# Mutations in an antibody Fv against a DUF1488 protein

The target was a DUF1488 family protein from Comamonadaceae.

Target sequence: MASLSISNAVAGLDGIEFTGTAGALQQRFVLYRDGLEDLEYQLFETDEALMQAFLRHKLHIAKVAAKALDEGKAGPRMIVLQSLLL

Starting Fv, numbered sequentially along each chain: VH: EVQLVESGGGLVKPGGSLRLSCAASGFTFDFHVFNWVRQAPGKGLEWVGRIFPNAEDPPTDYAAPVKGRFTISRDDSKNTLYLQMNSLKSEDTAVYYCTTMDPDLFTGHYFDYWGQGTLVTVSS VL: QSVLTQPPSVSGAPGQRVTISCTGSSSNVGLKDRVYWYQQLPGTAPKLIIYGGEFRASGVPDRFSASKSGPSASLAITGLQAEDEADYYCQSFSESENNFLVFGTGTKVTVL

In silico complex, binder last:
């Protein structure tokens, strides 16, 4: 399973959009705010709080994103991460 | 099958200390936020504190009645959560639960996981 | 400290509908959109039944529903069954303290 690096993470109303790079492949992803809020048992009232939550889980999110690429989900549309389980 | 199992409860005198453990199996421990929740006999649920994932110095938060006396820690290599309780008082008498949530971001199917609880009795 | 107020008890006959209210009781606590509901059967740990204000957790029958109206949240149980006899807690977050968890006072549901 190729490693995936995360770049260009942007916090917004709906969650975090980011680019995952695995070798030559670049893919946009979105992780919805509600899932992180439920996982952390807290609400994120600012984009910075949401970004800090994203960063606390960054390595795990990269693994989940890499698994989505290994499953052949790469494409021109954003991949929506459905679960943070591996 | 996900499982959380608390242990380490017992009888202790006021001013004493106990360390509770919560052993986890069946899921990836190192990315979860864990909460400790307690329930005094015949009473409702009370949040005690939480610990975030972070390998070196995980952030923690504590409810006011326990801040400065209780410490939550985690050992991801053992899939175990700990609650160190110092300077115990009679009002700390309760069943202590560890709990976490396992969200599925797309399907809307969410599960929580709770241990069975471990009883702490603080009495002279 | 902030508290969410619930009625201490409600009761109904089998097949009936019961509702449980959950309301912020301090001047600096209001309900947020993300209210959780837990069922605690006698002698057991709590179990999540409603998350995110209105969504049923996995495996929860559709006779359980939740809604929010202004500063109050409500859990409804229709088609009341003997197995629904339990304690029920709402849970939300403190607005003044870093979104710390706040549980409701609890409601005992009795099936007559």
């Amino acid at each position: 399973m190729a490693s995936l690096s995360i770049s260009n993470a942007v916090a917004g109303l709906d969650g975090i959009e980011f680019t995952g790079t695995a070798g030559a492949l670049q893919q946009r992803f979105v992780l919805y705010r509600d899932g992180l809020e439920d996982l952390e048992y807290q609400l994120f009232e600012t984009d910075e709080a949401l970004m800090q939550a994203f960063l606390r889980h960054k390595l795990h999110i990269a693994k989940v994103a890499a698994k989505a690429l290994d499953e052949g989900k790469a494409g021109p549309r954003m991949i929506v991460l459905q679960s943070l389980l591996l | 099958e996900v499982q959380l199992v608390e242990s380490g409860g017992g009888l202790v005198k006021p001013g004493g200390s106990l360390r509770l453990s919560c052993a986890a199996s069946g899921f990836t421990f190192d990315f979860h936020v864990f909460n400790w929740v307690r329930q005094a006999p015949g009473k409702g649920l009370e949040w005690v504190g939480r610990i975030f994932p972070n390998a070196e110095d995980p952030p923690t938060d504590y409810a006011a009645p326990v801040k400065g006396r209780f410490t939550i820690s985690r050992d991801d290599s053992k899939n175990t959560l700990y609650l160190q309780m110092n300077s115990l008082k009679s009002e700390d008498t309760a069943v202590y639960y560890c709990t976490t949530m396992d969200p599925d971001l797309f399907t809307g199917h969410y599960f929580d996981y709770w241990g069975q609880g471990t009883l702490v009795t603080v009495s002279s | 400290q902030s508290v969410l107020t619930q009625p201490p008890s409600v009761s109904g006959a089998p097949g009936q509908r019961v509702t449980i209210s959950c309301t912020g009781s301090s001047s600096n606590v209001g309900l947020k959109d993300r209210v959780y509901w837990y069922q605690q059967l006698p002698g057991t740990a709590p179990k999540l039944i409603i998350y995110g204000g209105e969504f049923r957790a996995s495996g929860v029958p559709d006779r359980f529903s939740a809604s929010k109206s202004g500063p109050s949240a409500s859990l409804a149980i229709t088609g009341l069954q003997a197995e629904d006899e339990a304690d029920y807690y709402c849970q939300s977050f403190s607005e003044s303290e870093n979104n710390f968890l706040v549980f409701g006072t609890g409601t005992k549901v009795t099936v007559l």

All structures and binding effects here were predicted by a model, and experiments might show otherwise.

## Heavy R50L, D102S and D104L

The first design removed charges from heavy Arg50 in CDR-H2 and heavy Asp102 and Asp104 in CDR-H3. Their partners were unknown, because the starting Fv, the initial reference, could not be placed reliably on the target. Predicted binding was reduced, and the mutant's equally uncertain placement offered no explanation.

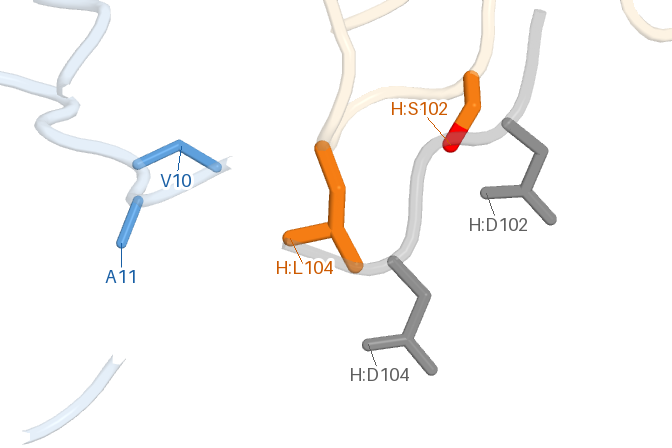
Heavy D102S and D104L are overlaid near target Val10 and Ala11, with old side chains gray, new ones orange and target residues blue. In every panel, a dashed line is a polar contact in that particular model; a bond that most other predictions lack is treated as absent in the text.

## Heavy F31L and N35G

In CDR-H1, heavy Phe31 lost its ring and heavy Asn35 its side chain. Predicted affinity was lower, again with no dependable structure to interpret.

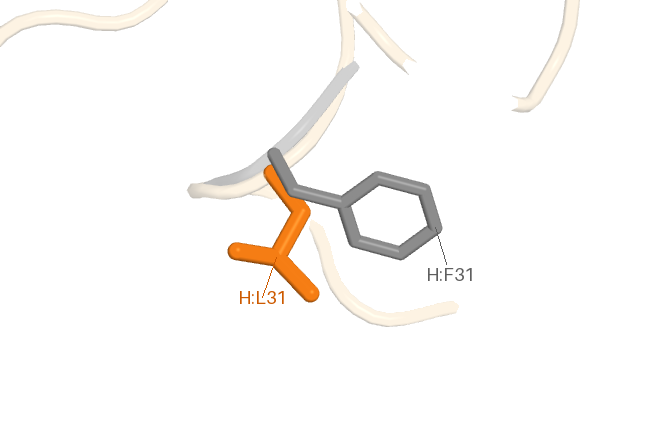
Heavy F31L is shown in overlay, with no target residue near enough to draw.

## Heavy F31L, R50Q and Y110N

Leucine again replaced heavy Phe31, while heavy Arg50 and Tyr110 became smaller amides. The combination reduced predicted binding, and its contacts remained unresolved.

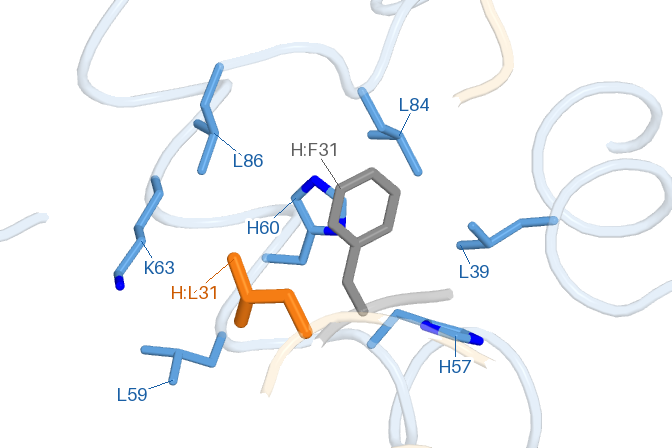
Heavy F31L is shown with target Leu39, His57, Leu59, His60, Lys63, Leu84 and Leu86.

## Light F93T and N99V

Small branched residues replaced light Phe93 and Asn99 in CDR-L3. Predicted affinity was lower. No clear binding mode emerged, and the starting Fv remained the reference.

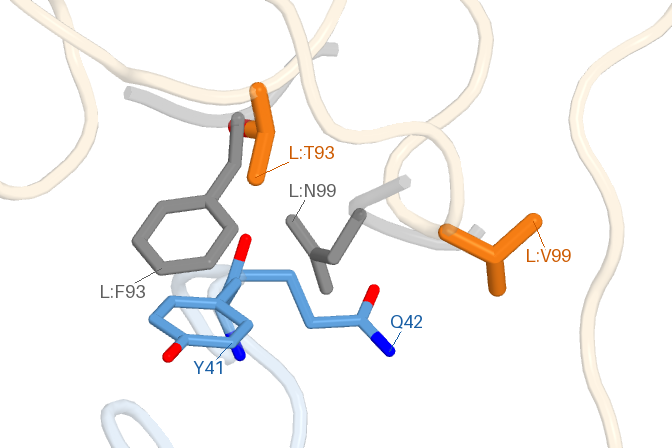
Light F93T and N99V are overlaid near target Tyr41 and Gln42.

## Heavy M101R and light K32R

Arginines replaced heavy Met101 in CDR-H3 and light Lys32 in CDR-L1, neither of which had defined partners. Predicted binding was improved, and this design became the reference.

The Fv now took a definite position. Heavy Arg101 hydrogen-bonded to the backbone of target Asp38 and lay against target Tyr41, to which its own backbone also bonded. Light Arg32 rested on target Leu43. Arginine's reach and hydrogen-bond donors probably suited this acidic region, although neither mutation was tested alone.

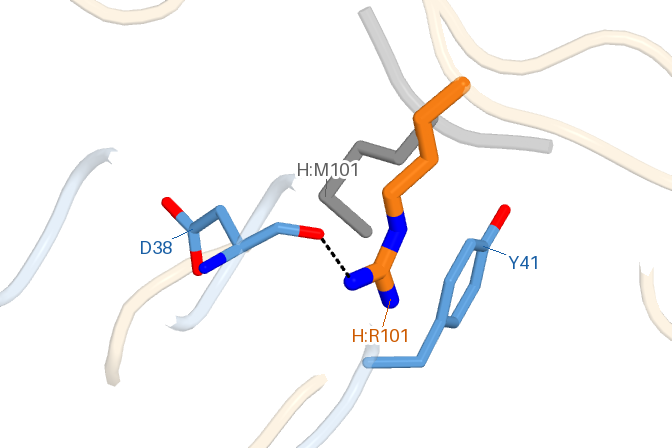
Heavy M101R is shown with target Asp38 and Tyr41.

## Heavy R101L and F106L

Leucines replaced heavy Arg101, which held target Asp38 and Tyr41, and heavy Phe106, which met target Gln82 through packing and a backbone hydrogen bond. Predicted binding was greatly reduced. The complex became ill-defined, possibly because leucine could not supply arginine's polar interactions.

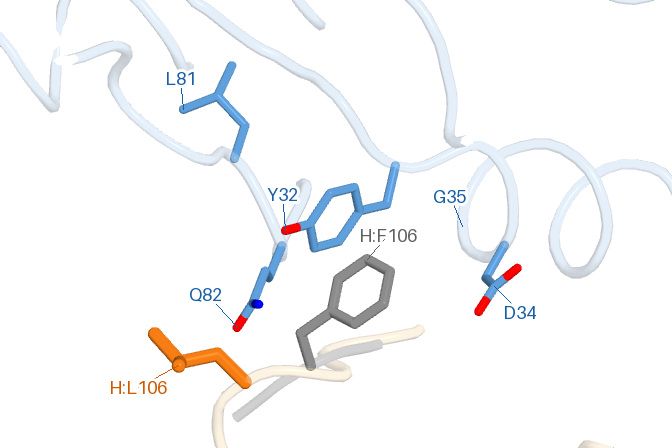
Heavy F106L is shown with target Tyr32, Asp34, Gly35, Leu81 and Gln82.

## Heavy R50F and light R32W

Aromatic residues replaced heavy Arg50, hydrogen-bonded to the backbone of target Tyr41, and light Arg32, which touched target Leu43. Predicted affinity was much lower, and the Fv had no reliable placement. Bulky neutral rings may have been poor substitutes for flexible cations near an acidic surface.

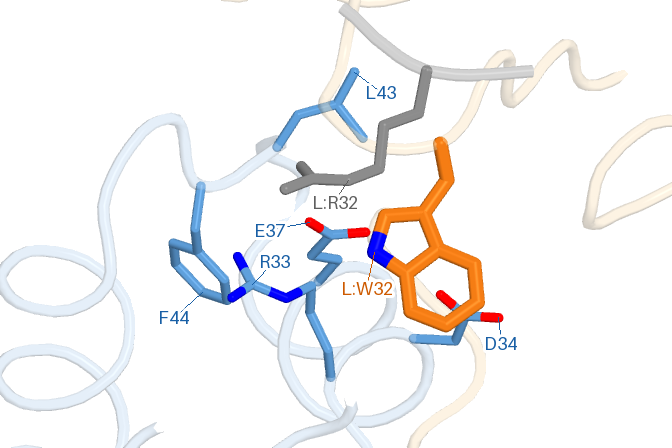
Light R32W is overlaid near target Arg33, Asp34, Glu37, Leu43 and Phe44.

## Heavy D30S, F31Y and F106L

This design shortened heavy Asp30, which had no stable partner, added a hydroxyl to heavy Phe31 beside target His60, and trimmed heavy Phe106 beside target Gln82. Predicted binding was greatly improved, and all three mutations entered the reference.

Heavy Tyr31 kept target His60 and also reached target Leu86. Heavy Leu106 still touched target Gln82, without the backbone bond, while heavy Ser30 stayed free. Heavy Pro103 gained contact with target Asp38. Broader packing may have helped, but no single mutation could be credited. The result also pointed to heavy R101L as the likelier problem in the earlier leucine pair.

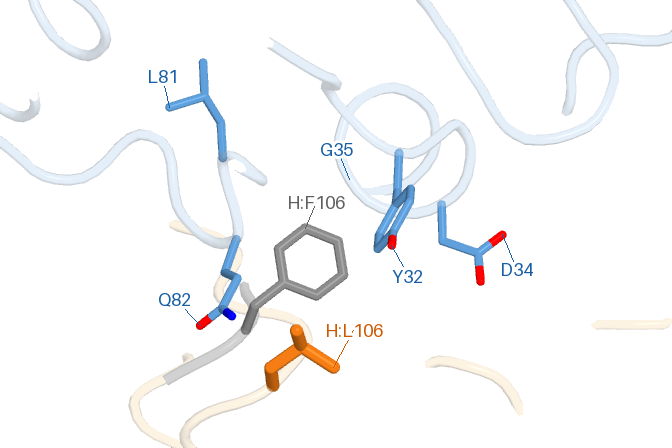
Heavy F106L is shown beside target Tyr32, Asp34, Gly35, Leu81 and Gln82.

## Heavy F52K and P53N

In CDR-H2, heavy Phe52 lay against target Glu40, Gln42 and Arg56, and heavy Pro53 against target His57. With both made polar, predicted affinity was much lower. No trustworthy pose remained, perhaps because the loop lost both packing surface and proline's rigidity.

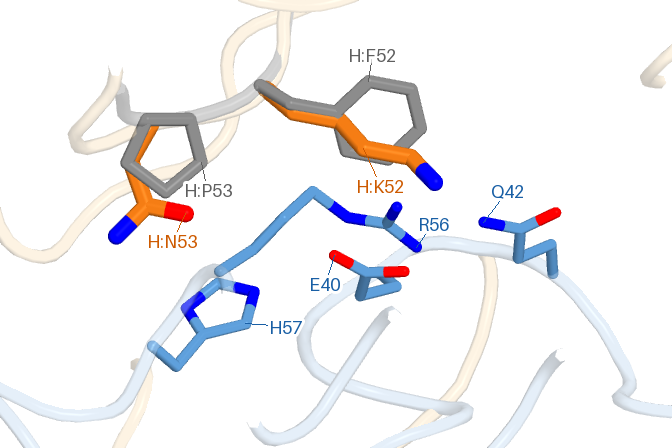
Heavy F52K and P53N are overlaid near target Glu40, Gln42, Arg56 and His57.

## Heavy D102G and P103K

Glycine replaced heavy Asp102 beside target Leu85, and lysine replaced heavy Pro103, which covered target Asp38 and Leu39. Predicted binding was sharply reduced.

Heavy Gly102 only grazed target Leu85, and heavy Lys103 lay against target Gln82 and Ser83 instead. Heavy Leu105 lost its contact with target Gly35 and its backbone bond to target Gln82, suggesting that a more flexible CDR-H3 had shifted.

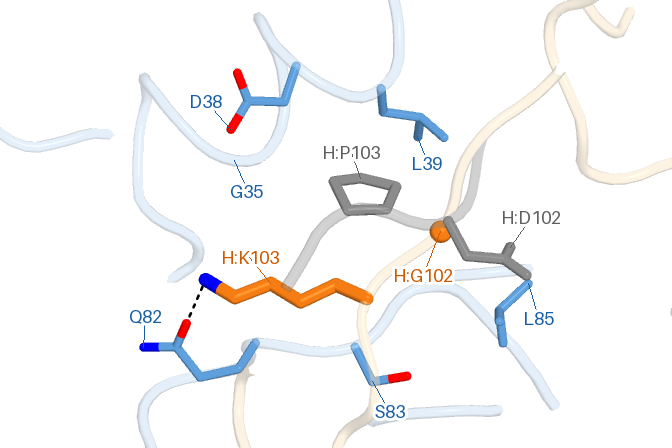
Heavy D102G and P103K are shown with target Gly35, Asp38, Leu39, Gln82, Ser83 and Leu85.

## Heavy F52I and R101H, light N98H

Isoleucine replaced heavy Phe52 against target Glu40, Gln42 and Arg56. Histidines replaced heavy Arg101, at target Asp38 and Tyr41, and light Asn98, which brushed target Gln42. Predicted affinity was lower.

Heavy Ile52 retained only target Glu40, and heavy His101 kept its bond to target Asp38 but lost that to Tyr41. Light His98 had no lasting contact, and light Asn99 released target Leu43. Several small losses probably added up.

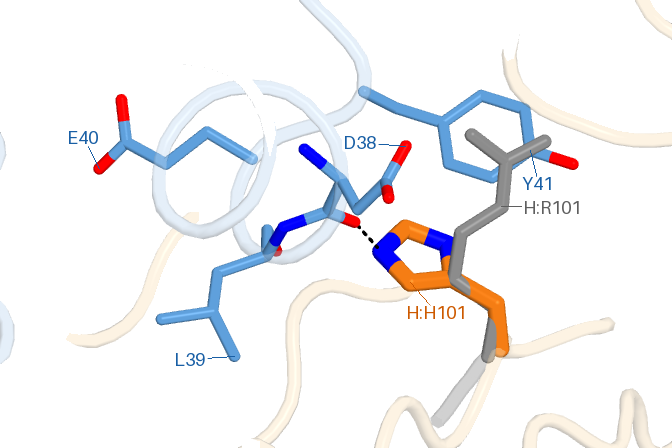
Heavy R101H is shown with target Asp38, Leu39, Glu40 and Tyr41.

## Heavy R101F and D102F

Phenylalanines replaced heavy Arg101, at target Asp38 and Tyr41, and heavy Asp102, at target Leu85. The pair greatly reduced predicted binding.

The rings reached the same partners, but the hydrogen bond to the backbone of target Asp38 disappeared, and heavy Pro103 left that residue too. Nonpolar bulk apparently fitted poorly here.

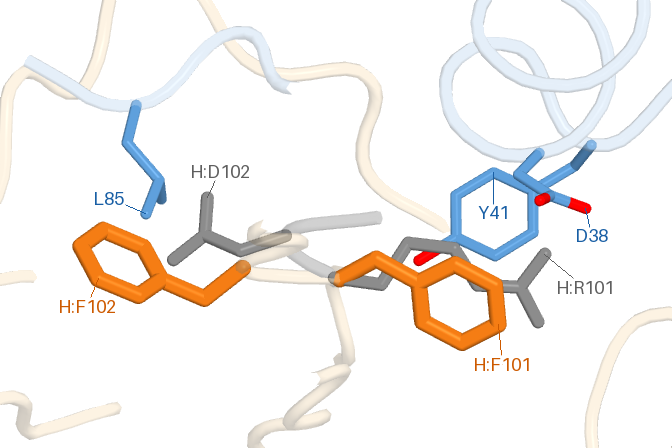
Heavy R101F and D102F are shown with target Asp38, Tyr41 and Leu85.

## Heavy P53I and light L101Y

Heavy Pro53, touching target His57, became isoleucine, and light Leu101, touching target Tyr41, became tyrosine. Predicted affinity was much lower, and the binding mode became uncertain. A loosened CDR-H2 or crowding around target Tyr41 could have been responsible.

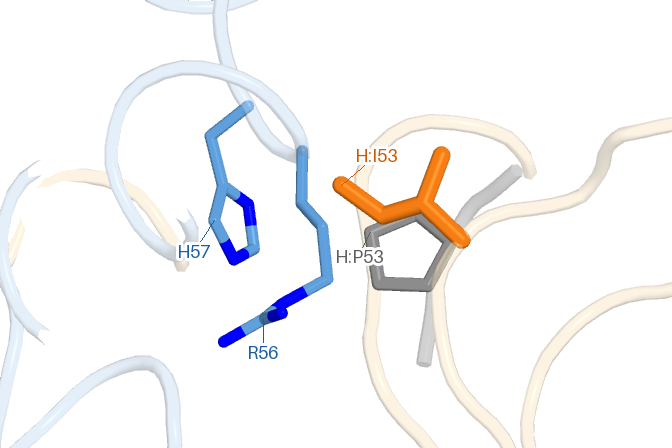
Heavy P53I is overlaid near target Arg56 and His57.

## Heavy H32Y and light F100Y

Tyrosines replaced heavy His32 in CDR-H1 and light Phe100 in CDR-L3, neither of which consistently touched the target. Predicted binding was improved, and both mutations joined the reference.

Heavy Tyr32 packed against target Leu39 and His60, while heavy Leu105 and Leu106 gained target Leu39 and Ala68, respectively. Light Tyr100 found no steady partner, so the larger ring at heavy position 32 was the likelier contributor, though it was not tested separately.

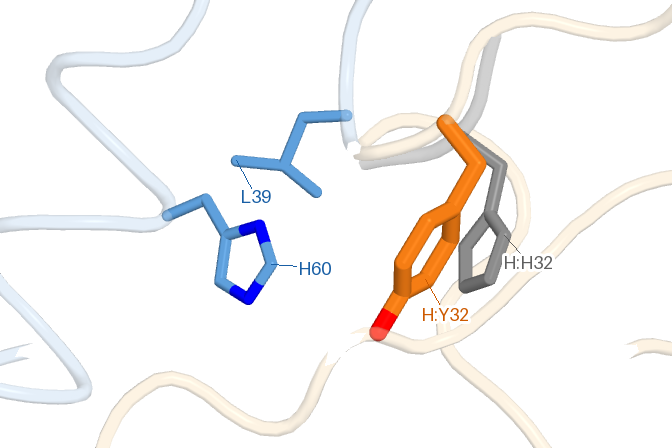
Heavy H32Y is shown with target Leu39 and His60.

## Heavy F52P and Y110V

Proline replaced heavy Phe52 at target Glu40, Gln42 and Arg56, and valine replaced heavy Tyr110, which lay against and hydrogen-bonded to target Asp38. Predicted affinity was lower.

Heavy Pro52 kept only target Arg56, and heavy Val110 scarcely reached target Asp38. Losing a hydrogen bond to that aspartate plausibly contributed.

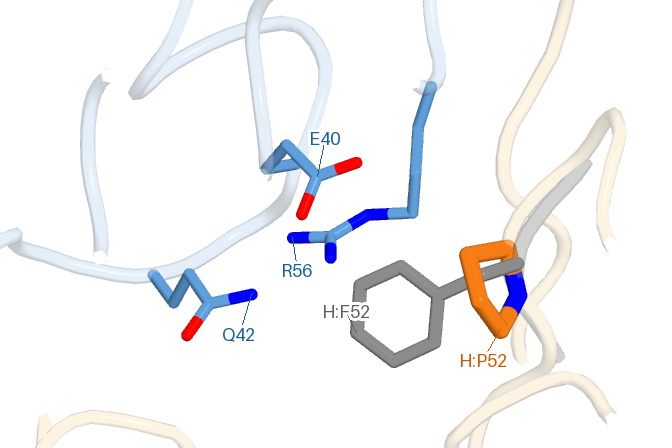
Heavy F52P is shown with target Glu40, Gln42 and Arg56.

## Heavy F52L and light N99E

Heavy Phe52, on the same patch, became leucine. Light Asn99, which touched target Gln42 and bonded to the backbone of target Leu43, became glutamate. Predicted binding was essentially unchanged, and the reference was kept.

Heavy Leu52 touched only target Arg56, and light Glu99 had no stable contact. New hydrogen bonds may have compensated: heavy Asn35 bonded to target Tyr41, and heavy Arg50 switched from that residue to target Glu40 and Gln42.

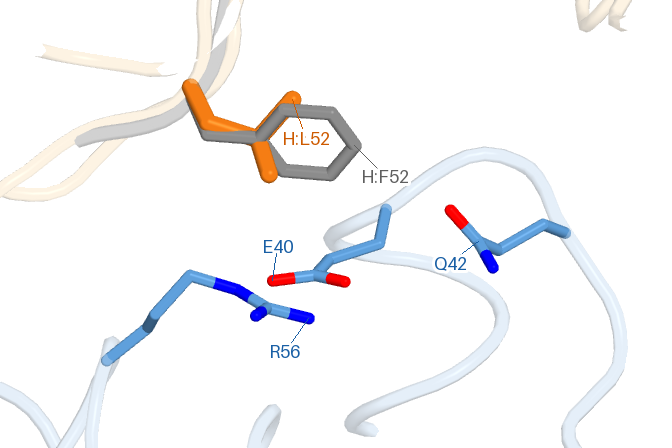
Heavy F52L is shown with target Glu40, Gln42 and Arg56.

## Heavy N35H and light R34K

Histidine replaced heavy Asn35 against target Tyr41. Lysine replaced light Arg34 in CDR-L1, which formed salt bridges with target Asp34, Glu37 and Asp38. Predicted binding was greatly reduced.

Both new residues preserved these interactions, so their direct contacts did not explain the result. Subtle repacking may have mattered, since heavy Tyr31, Arg101 and Leu105 lost packing against target Leu59, Asp38 and Leu39, respectively.

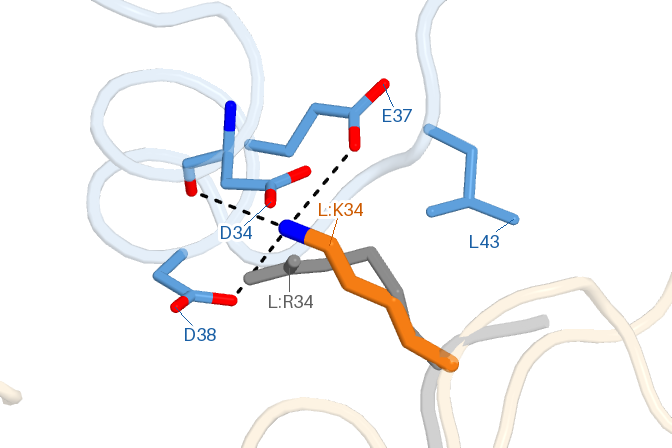
Light R34K is shown with target Asp34, Glu37, Asp38 and Leu43.

## Heavy D30S, F31Y, H32Y, M101R and F106L with light K32R and F100Y

The best design carried these seven mutations, with a confidently modelled interface and much higher predicted affinity than the starting Fv.

Final sequence: VH: EVQLVESGGGLVKPGGSLRLSCAASGFTFSYYVFNWVRQAPGKGLEWVGRIFPNAEDPPTDYAAPVKGRFTISRDDSKNTLYLQMNSLKSEDTAVYYCTTRDPDLLTGHYFDYWGQGTLVTVSS VL: QSVLTQPPSVSGAPGQRVTISCTGSSSNVGLRDRVYWYQQLPGTAPKLIIYGGEFRASGVPDRFSASKSGPSASLAITGLQAEDEADYYCQSFSESENNYLVFGTGTKVTVL

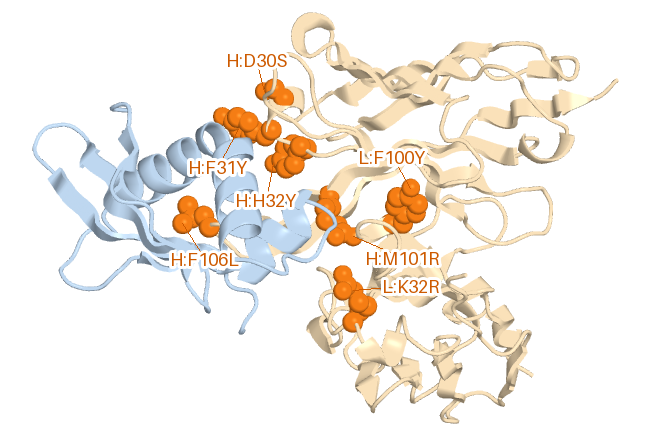
The final complex is shown with the target pale blue, the binder pale orange and the mutated side chains as orange spheres.

The predictions favored cations and hydrogen-bond donors around target Asp34, Glu37 and Asp38, supplied by light Arg34 and Tyr36 and heavy Arg101 and Tyr110. Light Arg32 added a salt bridge to target Glu45. Target Tyr41 was enclosed by heavy Val33, Asn35 and Arg101 and light Phe93 and Leu101, with heavy Arg50 holding its backbone.

Beside this center, they favored tyrosines at heavy positions 31 and 32 against target Leu39, Leu59 and His60. Leucines suited the tip of CDR-H3, where heavy Leu105 met target Leu31, Gly35, Leu39 and Gln82, and heavy Leu106 met target Lys67 and Ala68. Heavy position 52 accepted phenylalanine or, in one combination, leucine.

The predictions disfavored designs that replaced heavy Pro53, Pro103 or Tyr110, or exchanged the interface arginines, even where charge was conserved. Because mutations always came in groups, these preferences applied more firmly to the combinations than to any single residue.